Engineer: The target is a DNA-binding protein from Actinomycetes, or possibly one domain of it. The site is a stretch of strands and loops mixing hydrophobic and charged residues.

Target sequence: MLVEVEGIAKFPRSPLLAQVNTAIGRTAVRWCGDPAAGPGEYHVEWTVDEDIFWGRNAKPAVGDGPEIRPGGHCVVLRGLLSHTKDGVGMLDLDGTVILLDLADPLPDGVSGTWIELYIECERIALYPYDL

Starting minibinder, 91 residues: SRKRIVIKKFGDKVLVIVIRPTKKGTIIVQVVVIRKNEDGEVVETTLLVVYKKIGGIPEILEIEEIYLSPNAEPLTEEEKRRIAEEVAKYV

The predicted pose of the binder on its target:
Amino acid sequence: MLVEVEGIAKFPRSPLLAQVNTAIGRTAVRWCGDPAAGPGEYHVEWTVDEDIFWGRNAKPAVGDGPEIRPGGHCVVLRGLLSHTKDGVGMLDLDGTVILLDLADPLPDGVSGTWIELYIECERIALYPYDL
Amino acid sequence: SRKRIVIKKFGDKVLVIVIRPTKKGTIIVQVVVIRKNEDGEVVETTLLVVYKKIGGIPEILEIEEIYLSPNAEPLTEEEKRRIAEEVAKYV
Repeated sequence: MLVEVEGIAKFPRSPLLAQVNTAIGRTAVRWCGDPAAGPGEYHVEWTVDEDIFWGRNAKPAVGDGPEIRPGGHCVVLRGLLSHTKDGVGMLDLDGTVILLDLADPLPDGVSGTWIELYIECERIALYPYDL
Repeated sequence: SRKRIVIKKFGDKVLVIVIRPTKKGTIIVQVVVIRKNEDGEVVETTLLVVYKKIGGIPEILEIEEIYLSPNAEPLTEEEKRRIAEEVAKYV
């Protein structure tokens, strides 16, 4: 995914956070690139570093289409959900696939639907890469 | 986190390698294969590669293309095999 990094903030006793603007919304997330990186455009991979519990941090979306937004104490990620035969969840976030660690099997009929994840910003990581 | 991330150039491609061990003694690896198409557009293919270590040596059990971005052509069987062999070095 191509994102605009507006700034990277270093807080005492906290991970490095990036303020990012994407085609589908704006949020703060953990930055796993160079701590000295400046504002600019970056190609990034997204990870969700928390187990997914249906009905707690993963819920049916109230609308269709990809979105990233702040949600109070968390970041909201809206994407199309699927899963592998081995029970690995997959979230299609505007053409970037994020693998999800499902704590339990998904309920029947949830795969193939739009969902929202509610994840603390420090538990969502961006890994920049160069082409 | 339980995930390990490796970013590697591989010919004309960039590989973003996401390594997850599983409870069954298999290792599930997501490989995001990033390249430019003939129009210069950035395209990606996500591979799911499943390994099992036998005597400390990773053996490829499965390679699946689980996602193609818009305008991405499928990887050839040979390209997928070569990628899975390179990725095995980090497993």

Analyst: All the structures and binding outcomes here are computer predictions, with nothing measured. Each mutant is compared with the baseline, the best binder so far.

Engineer: Could changing the binder's tyrosine 67 to threonine boost binding?

Analyst: No, predicted binding stays level. On strand 5, Tyr67 rests against target Gly95 and Val97 and hydrogen-bonds to the Gly95 backbone. Threonine loses all this, but binder Leu68 picks up target Asp92 and Val97, which may compensate.

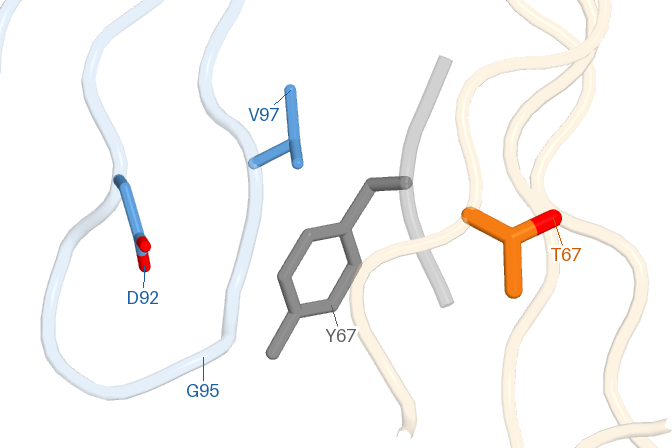
Tyrosine 67 (gray) to threonine (orange), with target Asp92, Gly95 and Val97 in blue. In every panel, a dashed line is a polar contact in that particular model; the text goes by what most predictions agree on, which may be fewer bonds.

Engineer: Might the tyrosine 67 to methionine mutant bind more poorly?

Analyst: No, similar binding is expected. Methionine lies against target Asp92, Gly95 and Val97 without the hydrogen bond, so that bond seems dispensable.

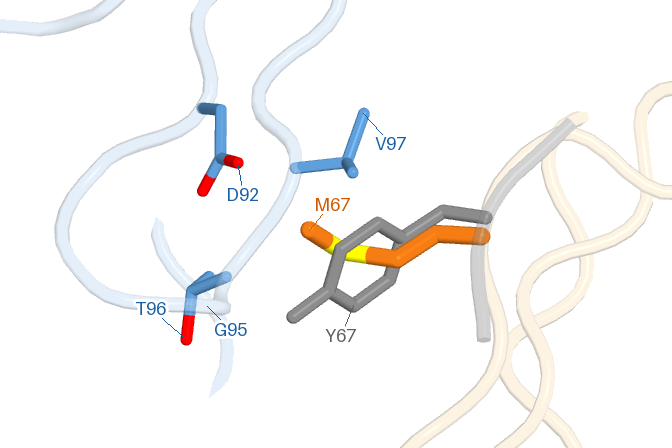
Tyrosine 67 to methionine, with target Asp92, Gly95 and Val97.

Engineer: How would you categorise isoleucine 7 to phenylalanine?

Analyst: As affinity-reducing, by prediction. Ile7, on strand 1, only grazes target Tyr127, Pro128 and Tyr129, while phenylalanine packs against both tyrosines. The added contact doesn't explain the decline.

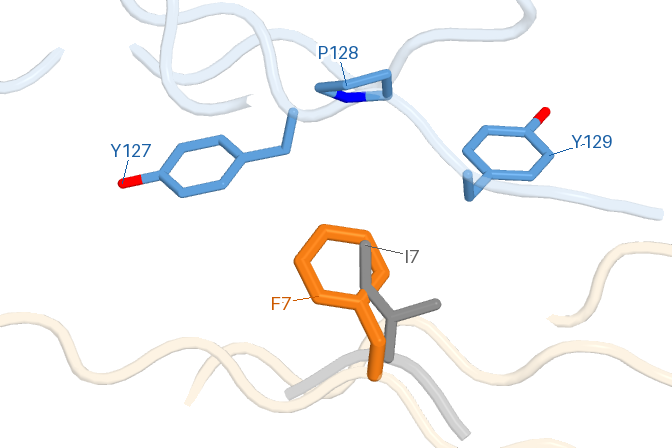
Isoleucine 7 to phenylalanine, with target Tyr127, Pro128 and Tyr129.

Engineer: Could glutamate 62 to alanine strengthen binding?

Analyst: No, computed binding holds steady. The substitution removes a salt bridge from strand 5 to target Lys85, suggesting that this charge pair adds little.

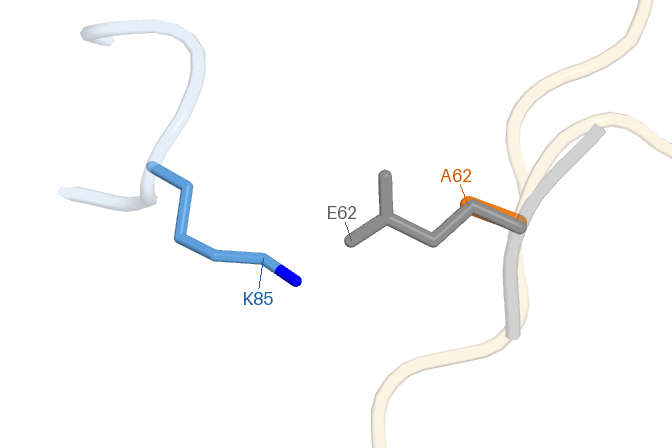
Glutamate 62 to alanine, with target Lys85.

Engineer: Might isoleucine 5 to valine weaken binding?

Analyst: No, better binding is predicted, and this mutant becomes the baseline. Both side chains reach target Tyr127 from strand 1. Binder Val18 now meets target Thr47, and binder Lys3 trades its salt bridge with target Asp49 for a hydrogen bond to the target's Leu99 backbone. Being one carbon smaller, valine may let the strands settle closer.

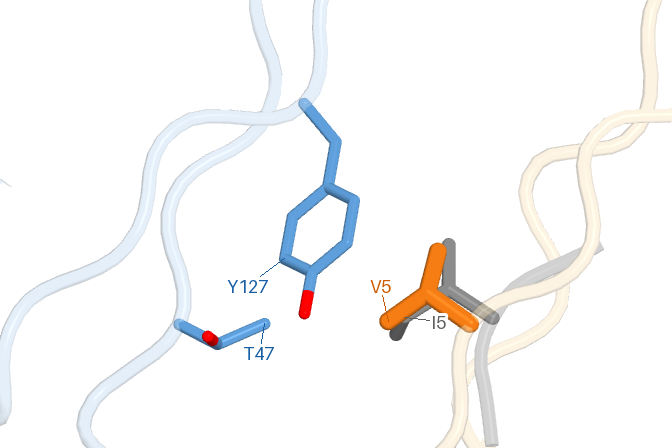
Isoleucine 5 to valine, with target Thr47 and Tyr127.

Engineer: Where does isoleucine 28 to valine fall?

Analyst: It is predicted to reduce affinity. Ile28, on strand 3, just brushes target Val88, whereas valine sits against both Val88 and Asp86. However, binder Lys3 loses a salt bridge to target Asp101 and binder Val18 leaves target Thr47, which may outweigh the local gain.

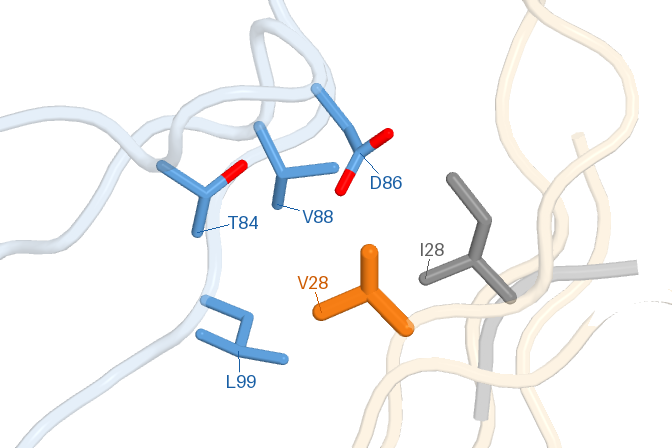
Isoleucine 28 to valine, with target Asp86 and Val88.

Engineer: Could glutamine 30 to alanine improve affinity?

Analyst: No, it is expected to stay level. Either residue touches target Leu99 from strand 3. Binder Lys3 and Val18 lose their links to target Leu99 and Thr47, respectively, at no evident cost.

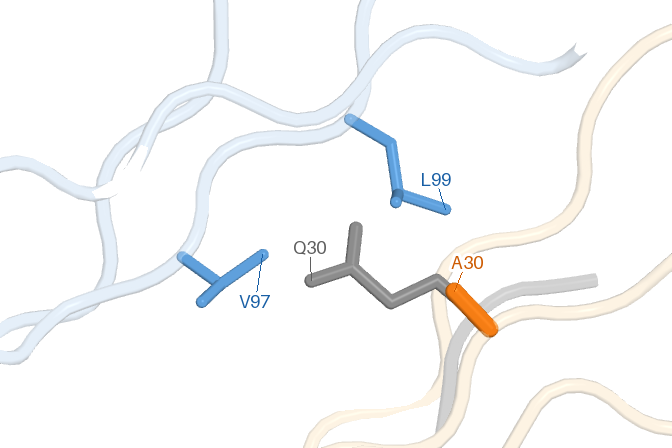
Glutamine 30 to alanine, with target Val97 and Leu99.

Engineer: Might the isoleucine 66 to leucine mutant bind less well?

Analyst: No, modelled binding is similar. Both isomers lean on target Met90 from strand 5. New contacts elsewhere, including binder Lys36 with target Leu131, bring no clear benefit.

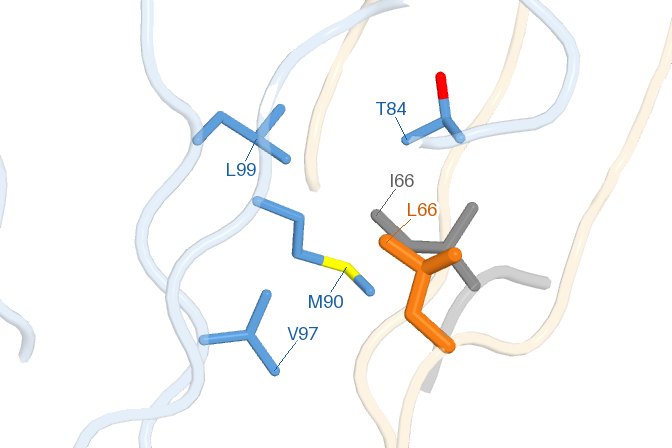
Isoleucine 66 to leucine, with target Thr84, Met90 and Val97.

Engineer: How does tyrosine 67 to threonine rate now that the binder has Val5?

Analyst: Affinity-neutral again, in the prediction. The hydrogen bond to target Gly95 and the contact with Val97 go, and binder Leu68 again meets target Asp92 and Val97.

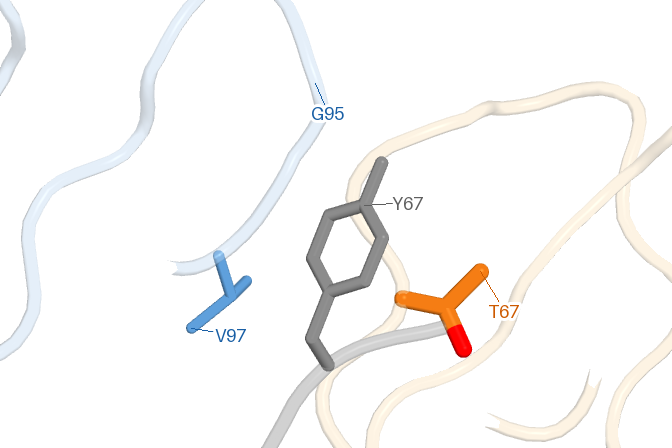
Tyrosine 67 to threonine, with target Gly95 and Val97.

Engineer: Could arginine 20 to methionine boost binding?

Analyst: Yes, stronger binding is predicted, and Met20 joins Val5 in the baseline. Arg20, on strand 2, forms a salt bridge with target Asp101. Methionine still touches that residue and adds target Val88, Leu99 and Leu100, so a flexible nonpolar chain probably suits this patch better than a charge. Elsewhere, binder Ser1 gains hydrogen bonds to target Asp51 and Asp101, while binder Lys3 loses its salt bridge to the latter.

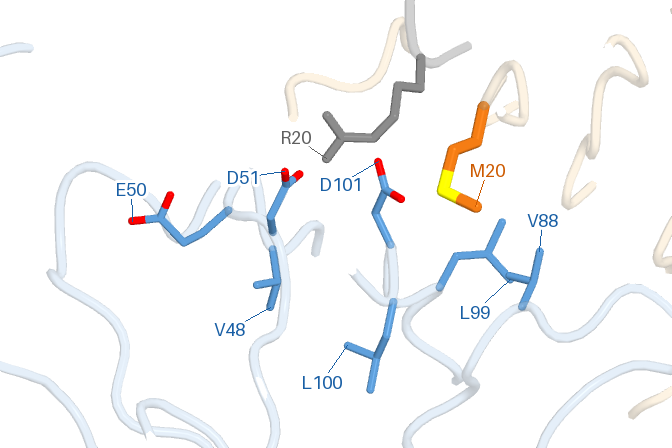
Arginine 20 to methionine, with target Val88, Leu99, Leu100 and Asp101.

Engineer: Might isoleucine 66 to phenylalanine make binding poorer?

Analyst: No, it is expected to be much the same. In this baseline Ile66 touches target Val97, and the ring also reaches Thr84 and Met90. There seems to be room for bulk but little reward.

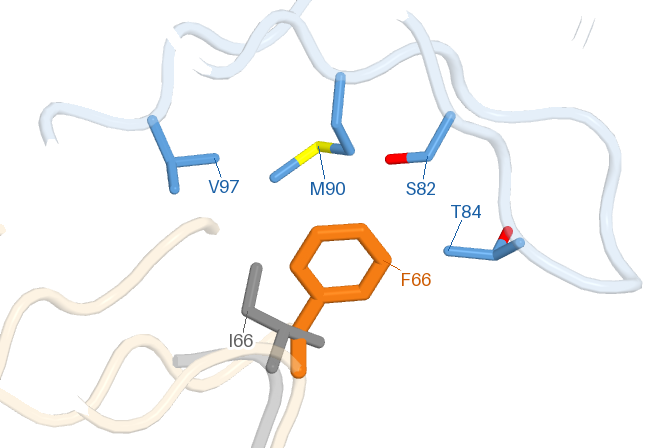
Isoleucine 66 to phenylalanine, with target Thr84, Met90 and Val97.

Engineer: How would you class valine 50 to lysine?

Analyst: As neutral for predicted affinity. Val50, on strand 4, hardly reaches target Asp86, while lysine forms a salt bridge with it. The cost of stripping water from both charges may cancel the attraction.

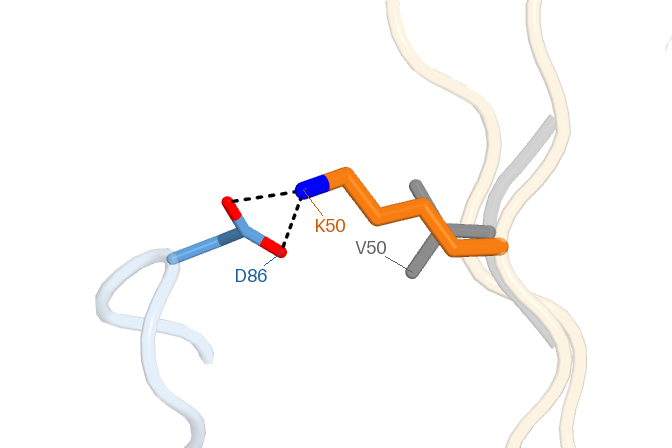
Valine 50 to lysine, with target Asp86.

Engineer: Could glutamine 30 to asparagine tighten binding?

Analyst: No, computed binding stays level. The shorter amide does the same job, hydrogen-bonding to the target's Val97 backbone and resting on its Leu99.

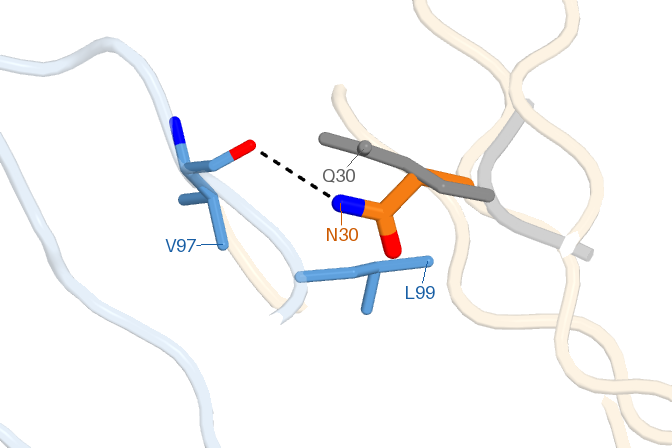
Glutamine 30 to asparagine, with target Val97 and Leu99.

Engineer: Might the glutamate 62 to tyrosine mutant bind more weakly?

Analyst: No, comparable binding is predicted. A hydrogen bond to target Asp86 replaces the salt bridge to target Lys85.

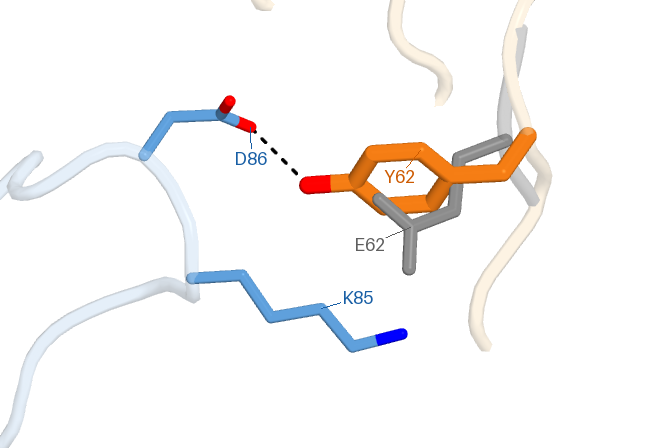
Glutamate 62 to tyrosine, with target Lys85 and Asp86.

Engineer: Which category fits glutamate 62 to aspartate?

Analyst: Affinity-neutral, as modelled. The shorter acid scarcely reaches target Lys85, another sign that the salt bridge is optional.

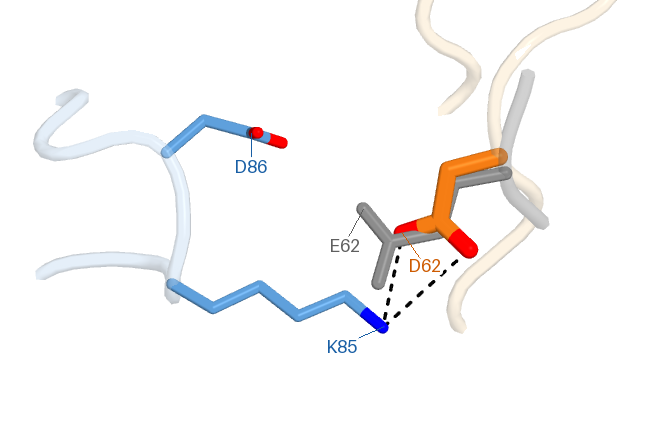
Glutamate 62 to aspartate, with target Lys85 and Asp86.

Engineer: Could lysine 3 to leucine raise affinity?

Analyst: No, little change is expected. Lys3, in a loop, hydrogen-bonds to the target's Val48 backbone and lies along its Leu99. Leucine touches target Thr47 instead, and gains elsewhere, such as binder Ile7 against target Tyr127, may make up the difference.

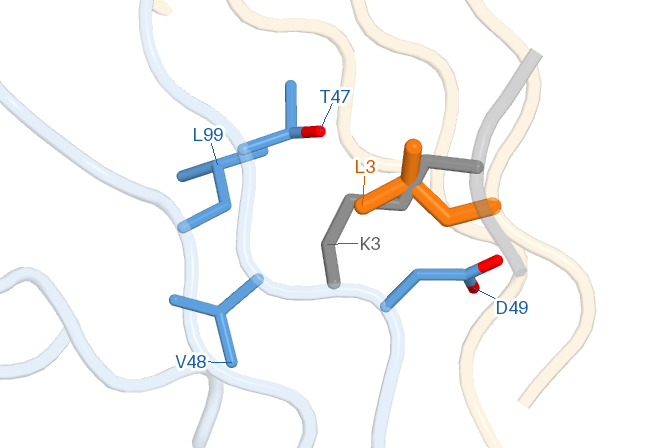
Lysine 3 to leucine, with target Thr47, Val48 and Leu99.

Engineer: Might valine 32 to leucine impair binding?

Analyst: No, predicted binding is similar. This strand 3 position switches from target Glu45 to Tyr129, while binder Gln30 gains a hydrogen bond to that glutamate, apparently an even exchange.

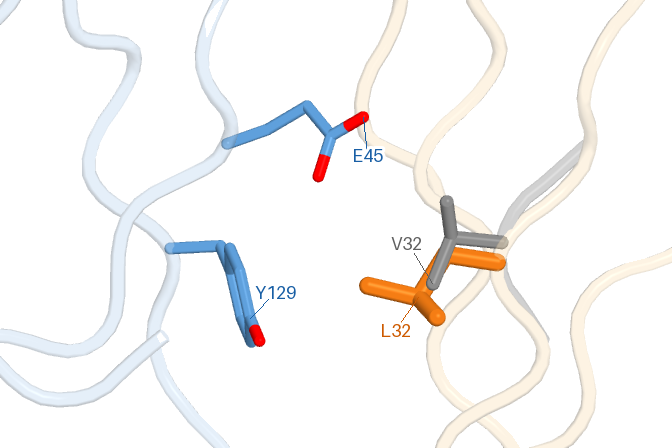
Valine 32 to leucine, with target Glu45 and Tyr129.

Engineer: How would you categorise lysine 3 to glutamate?

Analyst: As affinity-reducing, by prediction. The contacts with target Val48 and Leu99 vanish, a negative charge lands near target Asp49, and binder Ser1 loses its hydrogen bonds to target Asp51 and Asp101. Since uncharged leucine is tolerated, repulsion is a likelier cause than the missing lysine.

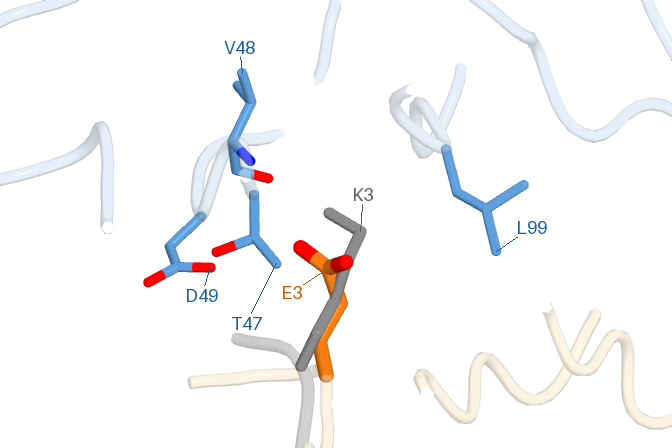
Lysine 3 to glutamate, with target Val48, Asp49 and Leu99.

Engineer: Could isoleucine 34 to alanine boost binding?

Analyst: Yes, better binding is predicted, so Ala34 enters the baseline. Like isoleucine, it touches target Tyr129 and Leu131 from strand 3. Binder Val42 now meets that tyrosine and binder Lys36 that leucine, while binder Lys23 gains a hydrogen bond to the target's Leu102 backbone. The smaller side chain may let the target's tail nestle closer.

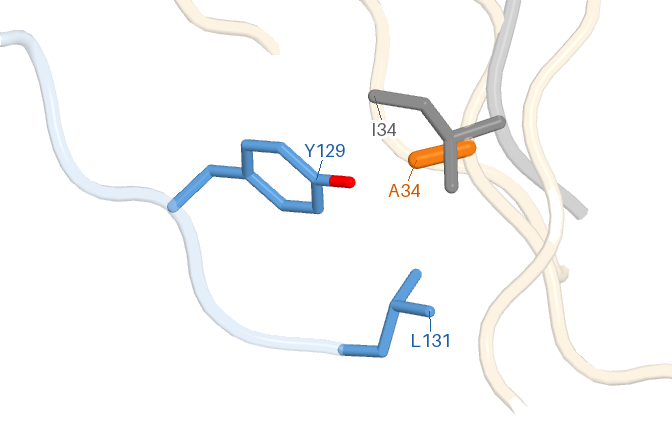
Isoleucine 34 to alanine, with target Tyr129 and Leu131.

Engineer: Which design is best overall?

Analyst: The one combining isoleucine 5 to valine, arginine 20 to methionine and isoleucine 34 to alanine. It is predicted to bind far better than the start, with a confidently modelled interface.

Its sequence: SRKRVVIKKFGDKVLVIVIMPTKKGTIIVQVVVARKNEDGEVVETTLLVVYKKIGGIPEILEIEEIYLSPNAEPLTEEEKRRIAEEVAKYV

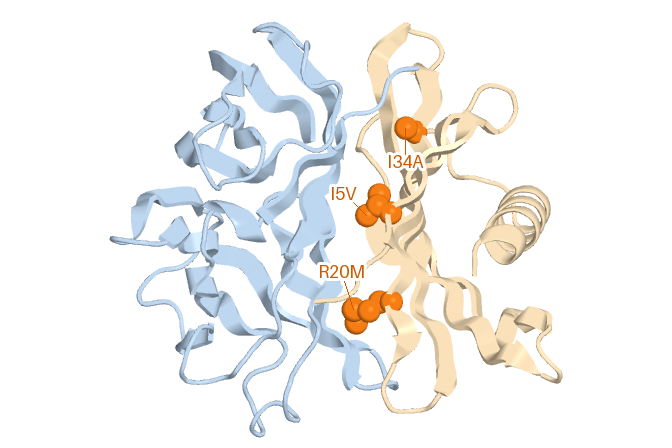
The final complex, with the target pale blue, the binder pale orange and the substituted side chains as orange spheres.

Engineer: What does this target want from a binder?

Analyst: The predictions favor a nonpolar side chain, here methionine, at binder position 20, against target Val88, Leu99 and Leu100. They also favor compact residues facing the target's C-terminal stretch: valine at 5 against Tyr127, and alanine at 34 against Tyr129 and Leu131, supported by binder Val14 and Val42.

Binder positions 30, 32, 50, 62, 66 and 67 tolerate the substitutions tried, and extra contacts or salt bridges alone are no guarantee of better predicted binding. The predictions prefer isoleucine to phenylalanine at 7 and to valine at 28. At position 3 they accept lysine or leucine, but disfavor a negative charge beside target Asp49.